An antibody Fv against a rubrerythrin diiron-binding domain-containing protein

One arginine stood out at this site, because both antibody chains met on it in the starting model. It lay on a helical surface rich in basic side chains, near a patch of phenylalanine and leucine. The target was a rubrerythrin diiron-binding domain-containing protein, or possibly one domain of it, from an unclassified Candidatus Omnitrophota organism. Every structure and binding effect described here was predicted by computation, and none was measured.

Target sequence: MLDRHYKQLWETRFLKILESEKEAFLFYKYLIETNKNLLERTKAKPVLEQIMRDEASHARVACKLIRLVRRKKISEREGGNG

Starting Fv: VH: QVQLQESGPGLVAPSQSLSITCTVSGFFLEIHGVNWVRQPPGKGLEWLGMIKLDGDTAYNSALKSRLSISKDNSKSQVFLKMNSLHTDDTARYYCARERLSALDYWGQGTTLTVSS VL: DIVLTQSPASLSASVGETVTITCRASGNVDSVLAWYQQKQGKSPQLLVYYASNLADGVPSRFSGSGSGTQYSLKINSLQPEDFGSYYCQHNYDDPYTFGGGTKLEIK

Predicted complex (target, then binder):
Amino acid sequence: MLDRHYKQLWETRFLKILESEKEAFLFYKYLIETNKNLLERTKAKPVLEQIMRDEASHARVACKLIRLVRRKKISEREGGNG
Amino acid sequence: QVQLQESGPGLVAPSQSLSITCTVSGFFLEIHGVNWVRQPPGKGLEWLGMIKLDGDTAYNSALKSRLSISKDNSKSQVFLKMNSLHTDDTARYYCARERLSALDYWGQGTTLTVSS
Amino acid sequence: DIVLTQSPASLSASVGETVTITCRASGNVDSVLAWYQQKQGKSPQLLVYYASNLADGVPSRFSGSGSGTQYSLKINSLQPEDFGSYYCQHNYDDPYTFGGGTKLEIK
């Protein structure tokens, strides 16, 4: 019961993080697309594109963390089988 | 408006290969996974495989050796390839968006007939 | 692979009745289970995700429940538009799988 509770808790936390990172990606993608002319005249475009790529990378990490929580992992401790 | 649309060859001979394209709009493949599902005439749904937002893939165990899923984020396209077709592969093929560990939007599907 | 067994395979009911469809998993899917409705000639539509959460726009007469390996979809006060096929599906661990389906027909 306690292990199942912690598993559900962390799965929920990582799912919220994943959605937050998706929202951030969408924000920067929209910002870049709607301000193309201004951003082309400044050095800001490459910086915003890097931030957008970072948010996508964070979403990928969150997705991996969810998979780890869902799977039965072989424990790093001795005797963690089963 | 979230939309997915499958486009494929319709009719293919046995032993040849299938290529179906799923073109998406209203969302981005950088942050959403896509699944492929088929339905033979008069039968149930069969999961074929998926590609996640990070490009990681997984496949139906029985079909794994014949399937390949890839995507092009910039073209908003996901690709299904299936080799060594049999008449049993006759079905309607769907792509669907994965969100919250479920398939919340589906394409209309495209019919593949495998016949000599 | 986790096998999902739906019961019943087919069901006849009248408008206004309450029906329950079950989905049994051969291994724990930890509530990562969805329900879909498919009307004849149409694409499937999501009804329920995470065992008990209704998708947007789904009427409250639909409800999902269950945990572990046992799950149910309940439809209260059937309407004419509810007749069709129903599928459960898990996204817990790869490969994902669908149940065999339940065809709900007008009595």

Numbering is sequential along each chain. H: and L: mark the antibody's heavy and light chains, and residues without a prefix belong to the target. The shared arginine was Arg70. At the start, CDR-H1 lay against Lys22, Phe25, Leu26 and Lys29, CDR-H2 covered Ala59, Arg60, Cys63 and Arg67, and CDR-L3 reached Lys7, Arg70 and Arg71. Each variant was built on the best design so far and compared with it.

1. L:Y92F removed the hydroxyl from a CDR-L3 tyrosine that packed on Arg70 and hydrogen-bonded to Lys7 and the Arg70 backbone. The variant ranked worse. It could not be placed reliably on the target, but a purely nonpolar ring may be a poor match for these polar surroundings.

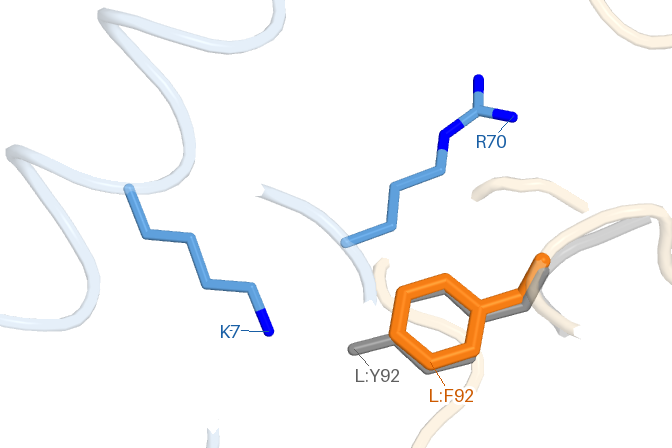
L:Y92F beside Lys7 and Arg70, with the old side chain in gray, the new one in orange and target residues in blue. These views use one predicted model apiece and draw its polar contacts as dashes; a bond that most other predictions lack is treated as absent in the text.

2. H:D104N neutralized a CDR-H3 aspartate that had no consistent contact with the target. The ranking was essentially unchanged, and the aspartate stayed. The variant's pose was uncertain, though a charge away from the interface might be expected to matter little.

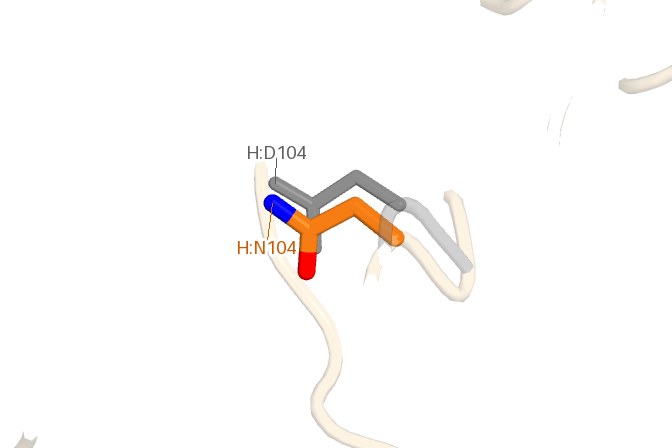
H:D104N, with no target residue close enough to be drawn.

3. H:S101Y put a large ring in place of the CDR-H3 serine that hydrogen-bonded to Arg70. The modelled interface deteriorated, and no dependable pose emerged. Tyrosine carries its hydroxyl much farther from the backbone, so it probably could not reproduce the serine's bond.

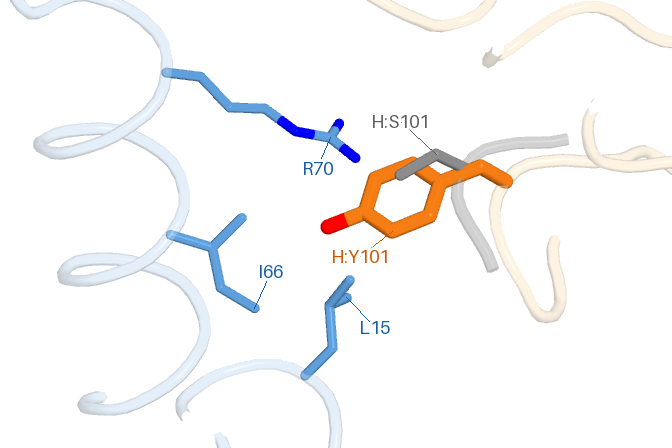
H:S101Y with Leu15, Ile66 and Arg70.

4. H:F28Y added a hydroxyl to the CDR-H1 ring lying against Phe25, Leu26 and Lys29. This variant scored about level with the best design so far and was not kept. The tyrosine preserved the packing and gained a hydrogen bond to Glu33, which perhaps did little more than replace bonds to water.

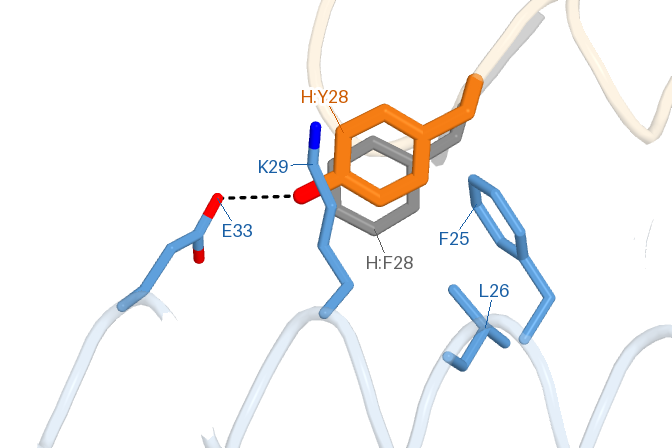
H:F28Y with Phe25, Leu26, Lys29 and Glu33.

5. L:N91W enlarged a CDR-L3 residue whose backbone hydrogen-bonded to Arg70. The modelled interaction got weaker. With no trustworthy pose the cause remained open, although a bulky indole could have shifted the loop that presented that backbone.

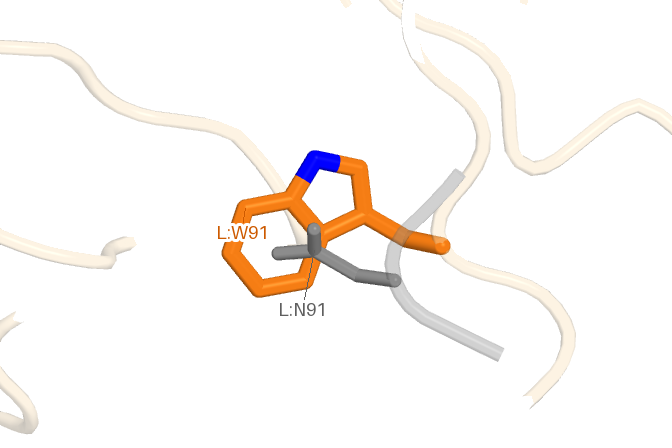
L:N91W, with no target residue near enough to be shown.

6. H:H32W + H:D54I + L:V32D changed three loops together. H:His32 had only grazed Lys22, H:Asp54 had packed on Arg60 and formed a salt bridge with Arg67, and L:Val32 had rested against Arg70. The combination scored below the best design so far, and its position on the target was unresolved. Removing the salt bridge may have contributed, but no substitution could be blamed individually.

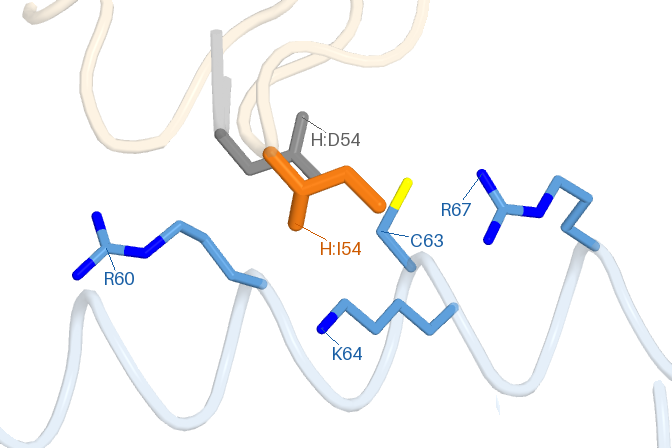
H:D54I with Arg60, Cys63, Lys64 and Arg67.

7. H:K52D reversed the charge of a CDR-H2 lysine that packed against Arg67, positive next to positive. The ranking hardly moved, so the lysine remained. The aspartate did form a salt bridge with Arg67. That arginine was already paired with H:Asp54 and H:Asp56, and another carboxylate may have had little to add.

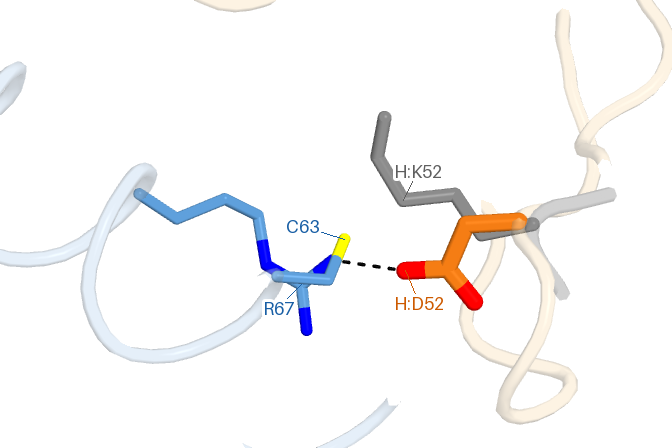
H:K52D with Cys63 and Arg67.

8. H:L53V + L:Y50D + L:D94W altered a leucine packed on Ala59, Arg60 and Cys63, a tyrosine at the fringe of Leu15 and Arg70, and an aspartate paired with Arg71. The variant ranked worse and gave no reliable pose. Reduced packing and a lost salt bridge were both plausible costs, but they could not be separated.

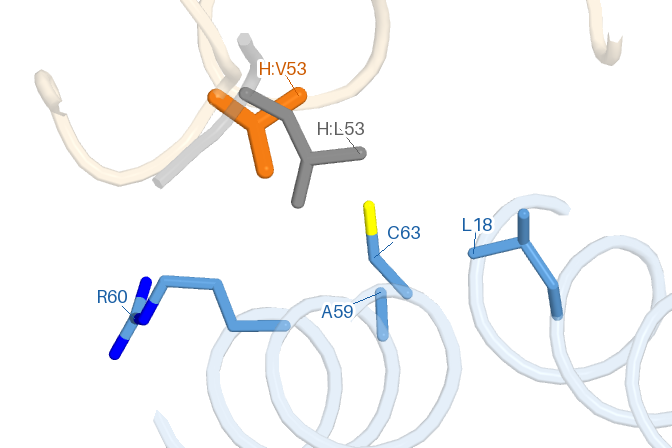
H:L53V laid onto the earlier design's pose, with Leu18, Ala59, Arg60 and Cys63.

9. L:N28W introduced an indole at a CDR-L1 position that made no regular contact with the target. The modelled interface improved, and this became the best design so far. The tryptophan packed on Arg4, extending the footprint. Aromatic rings sit well against arginine's flat, charged end and aliphatic stem, which probably explained the gain.

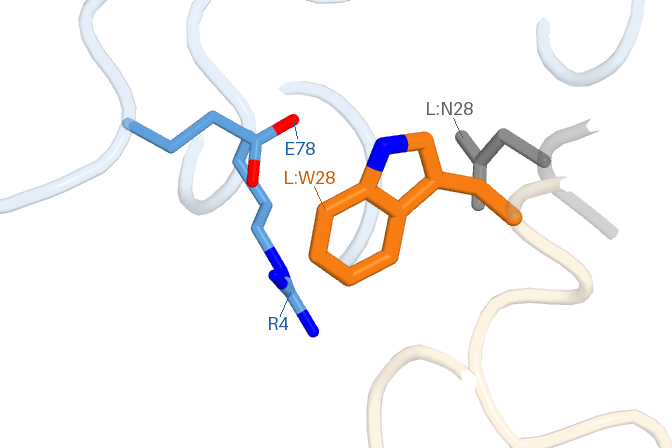
L:N28W with Arg4 and Glu78.

10. H:S101A removed just the hydroxyl from the serine bonded to Arg70. The variant scored far below the best design so far and had no well-defined pose. Since both a larger and a smaller residue had lost ground here, the position seemed to need a hydroxyl held close to the backbone.

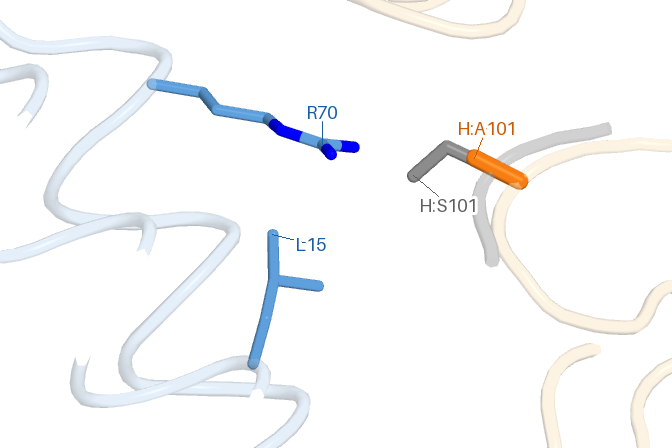
H:S101A with Leu15 and Arg70.

11. H:L53E placed an acid where the CDR-H2 leucine packed on Ala59, Arg60 and Cys63. The modelled interaction weakened, leaving the pose in doubt. Despite the nearby arginine, this spot probably offered mostly nonpolar surface, where a carboxylate would shed water with little in return.

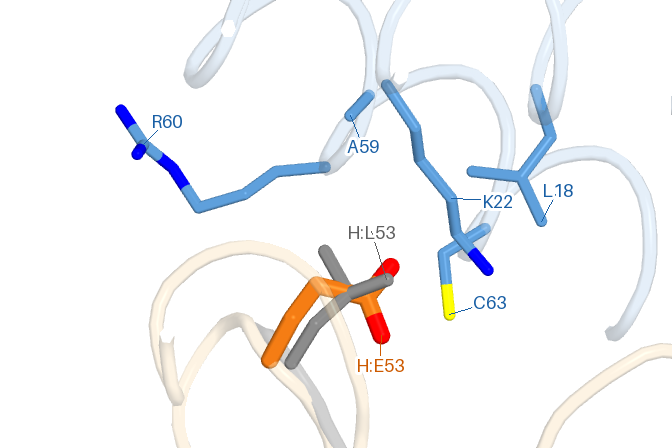
H:L53E laid onto the earlier design's pose, with Leu18, Lys22, Ala59, Arg60 and Cys63.

12. H:D54W replaced the aspartate that now lay against Arg60 and Lys64 while pairing with Arg67. The modelled interface deteriorated sharply, and the Fv could not be positioned with any certainty. A small acid suited this cluster of positive charges, whereas tryptophan gave up the salt bridge and may also have been too large.

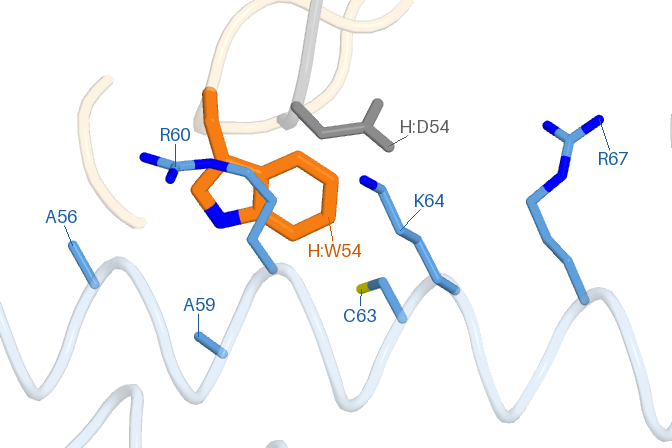
H:D54W with Arg60, Cys63, Lys64 and Arg67.

13. L:D93T exchanged a CDR-L3 aspartate, salt-bridged to Arg71, for a small neutral residue. The variant ranked better and was carried forward. The threonine packed on Arg70, and L:Trp28 gained contact with Ile74. With neighboring L:Asp94 available to pair with Arg71, the extra packing may have been worth more than the charge.

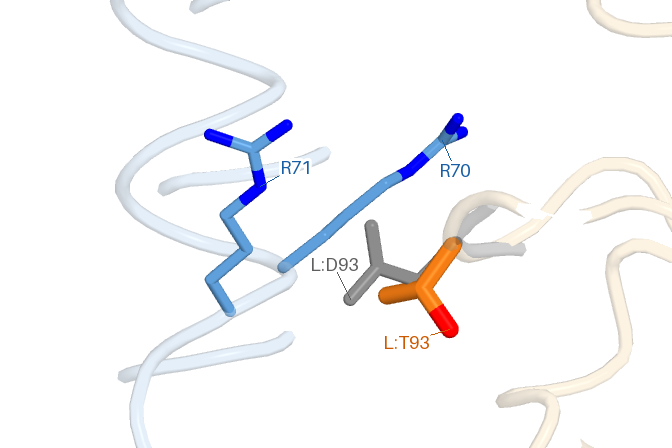
L:D93T with Arg70 and Arg71.

14. H:D54R reversed the charge of the aspartate that touched Arg60 and paired with Arg67. This variant ranked far worse, with no credible pose. Repulsion from the basic cluster was a likely factor, though the result with neutral tryptophan suggested that losing the small acid was costly in itself.

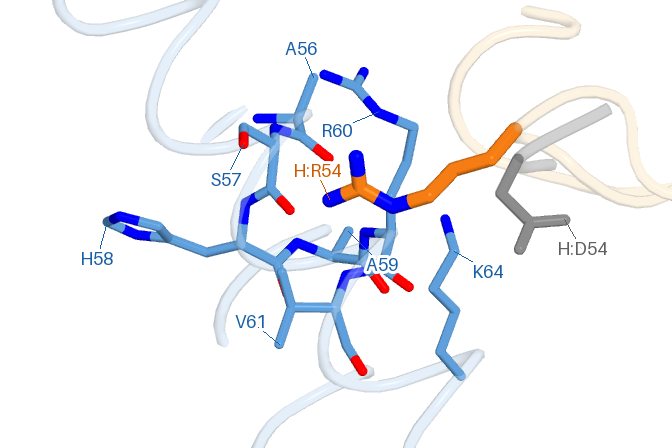
H:D54R laid onto the earlier design's pose, with Ala59, Arg60, Val61 and Lys64.

15. H:R99N shortened and neutralized a CDR-H3 arginine that only brushed Glu19. The modelled interaction got stronger, and the substitution was retained. The asparagine made just marginal contact with Glu19 and Lys22, so the contacts did not explain the gain. Removing a positive charge near a basic surface may have helped.

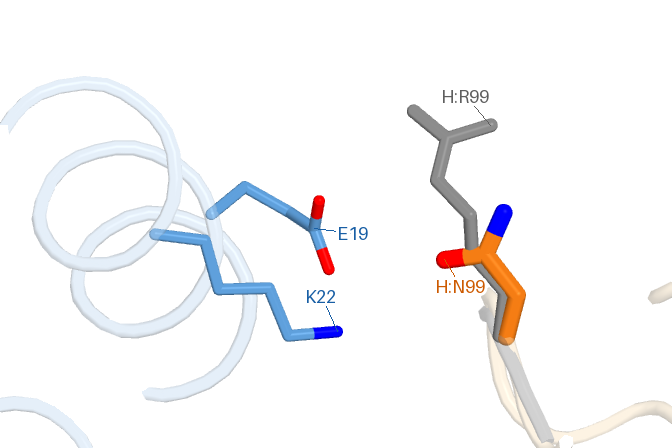
H:R99N with Glu19 and Lys22.

16. H:D56Y + L:W28Y + L:Y92Q changed an aspartate that packed on and paired with Arg67, the tryptophan against Arg4 and Ile74, and a tyrosine that by then only packed on Arg70. The combination scored above the best design so far and replaced it. H:Tyr56 lay on Arg67 and Arg71 and hydrogen-bonded to the latter, L:Tyr28 kept the Arg4 contact, and L:Gln92 still packed on Arg70. Elsewhere, H:Asn99 gained a hydrogen bond to Lys22, and L:Asp30 gained salt bridges to Arg4 and Lys7. H:Lys52 lost its close approach to Arg67, and H:Leu100 its contact with Glu19. This variant alone could not apportion the credit.

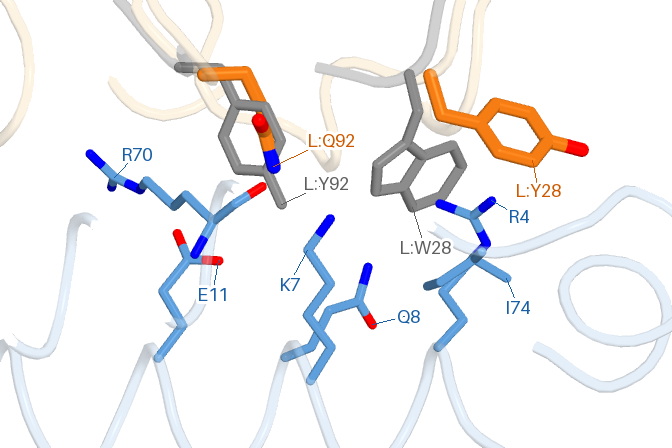
L:W28Y and L:Y92Q with Arg4, Lys7, Glu11, Arg70 and Ile74.

17. H:Y56D restored the original aspartate in place of the tyrosine spanning Arg67 and Arg71, leaving the light chain as it was. The modelled interaction became much weaker. The aspartate regained its packing and salt bridge with Arg67 but did not reach Arg71, and H:Lys52 now sat close to both arginines. This isolated H:Tyr56 as important in this background, probably because it engaged both arginines and kept the lysine away from them.

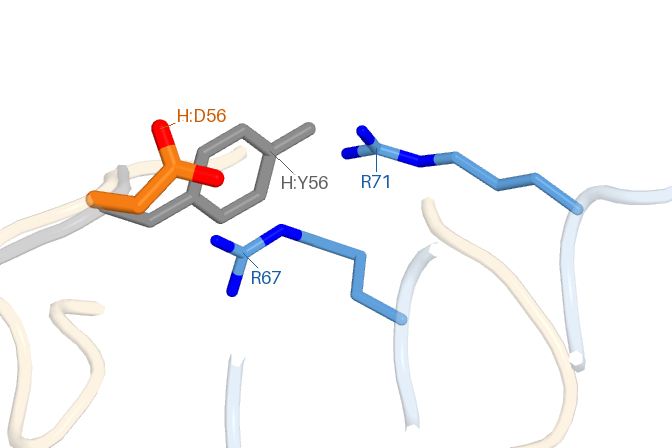
H:Y56D with Arg67 and Arg71.

18. H:D54V + H:Y56L + L:T93I put aliphatic side chains in place of the acid among Arg60, Lys64 and Arg67, the tyrosine on Arg67 and Arg71, and the threonine against Arg70 and Arg71. The variant ranked far worse, and its pose could not be established. The effects were inseparable, but the result agreed with the earlier losses on replacing H:Asp54 or H:Tyr56 alone.

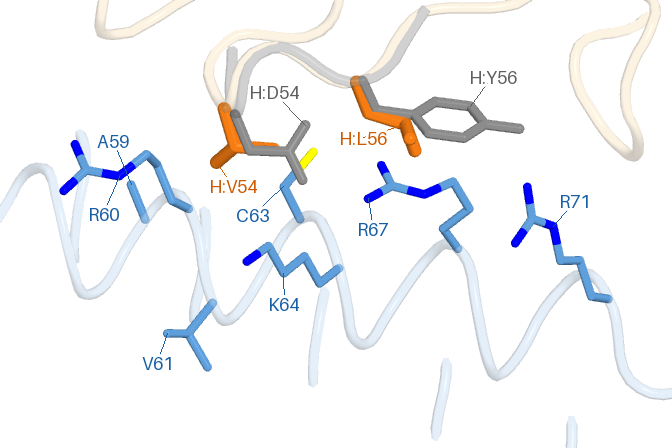
H:D54V and H:Y56L laid onto the earlier design's pose, with Arg60, Cys63, Lys64, Arg67 and Arg71.

The best design overall was variant 16, which differed from the start by H:D56Y + H:R99N + L:N28Y + L:Y92Q + L:D93T. It ranked far better than the starting Fv, and its interface was predicted with confidence.

Final Fv: VH: QVQLQESGPGLVAPSQSLSITCTVSGFFLEIHGVNWVRQPPGKGLEWLGMIKLDGYTAYNSALKSRLSISKDNSKSQVFLKMNSLHTDDTARYYCARENLSALDYWGQGTTLTVSS VL: DIVLTQSPASLSASVGETVTITCRASGYVDSVLAWYQQKQGKSPQLLVYYASNLADGVPSRFSGSGSGTQYSLKINSLQPEDFGSYYCQHNQTDPYTFGGGTKLEIK

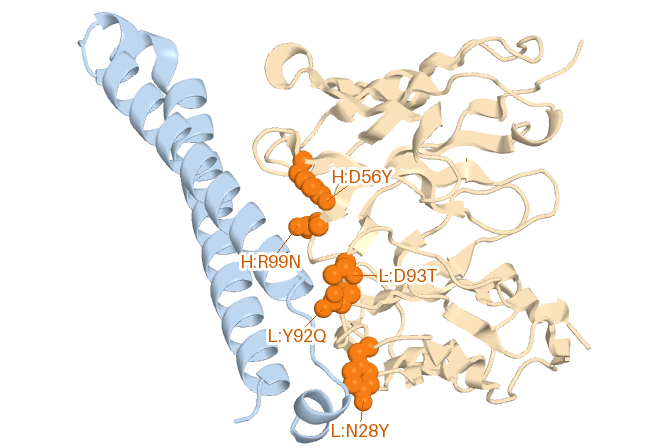
The final complex, with the target in pale blue, the binder in pale orange and side chains that differ from the start as orange spheres.

The predictions favored a binder that met this basic surface with a few well-placed acids, supported by aromatic and neutral polar residues. The clearest preferences were for aspartate at H:54 facing Arg67, serine at H:101 bonded to Arg70, and tyrosine at H:56 across Arg67 and Arg71. They also favored leucine at H:53 against Ala59 and Cys63, an aromatic ring at L:28 on Arg4, threonine at L:93, and asparagine over arginine at H:99. Either phenylalanine or tyrosine served at H:28 on the Phe25 and Leu26 patch. L:Asp30 and L:Asp94 supplied salt bridges in the final model, although neither was tested alone, and neither was the glutamine at L:92.

The changes to avoid, by these predictions, were a bulky or positive residue at H:54, loss or displacement of the hydroxyl at H:101, an acid at H:53, tryptophan at L:91 and phenylalanine at L:92. More negative charge was no general remedy. An added salt bridge at H:52 brought no clear benefit, and at H:56 and L:93 the models preferred neutral side chains that packed along the target's arginines.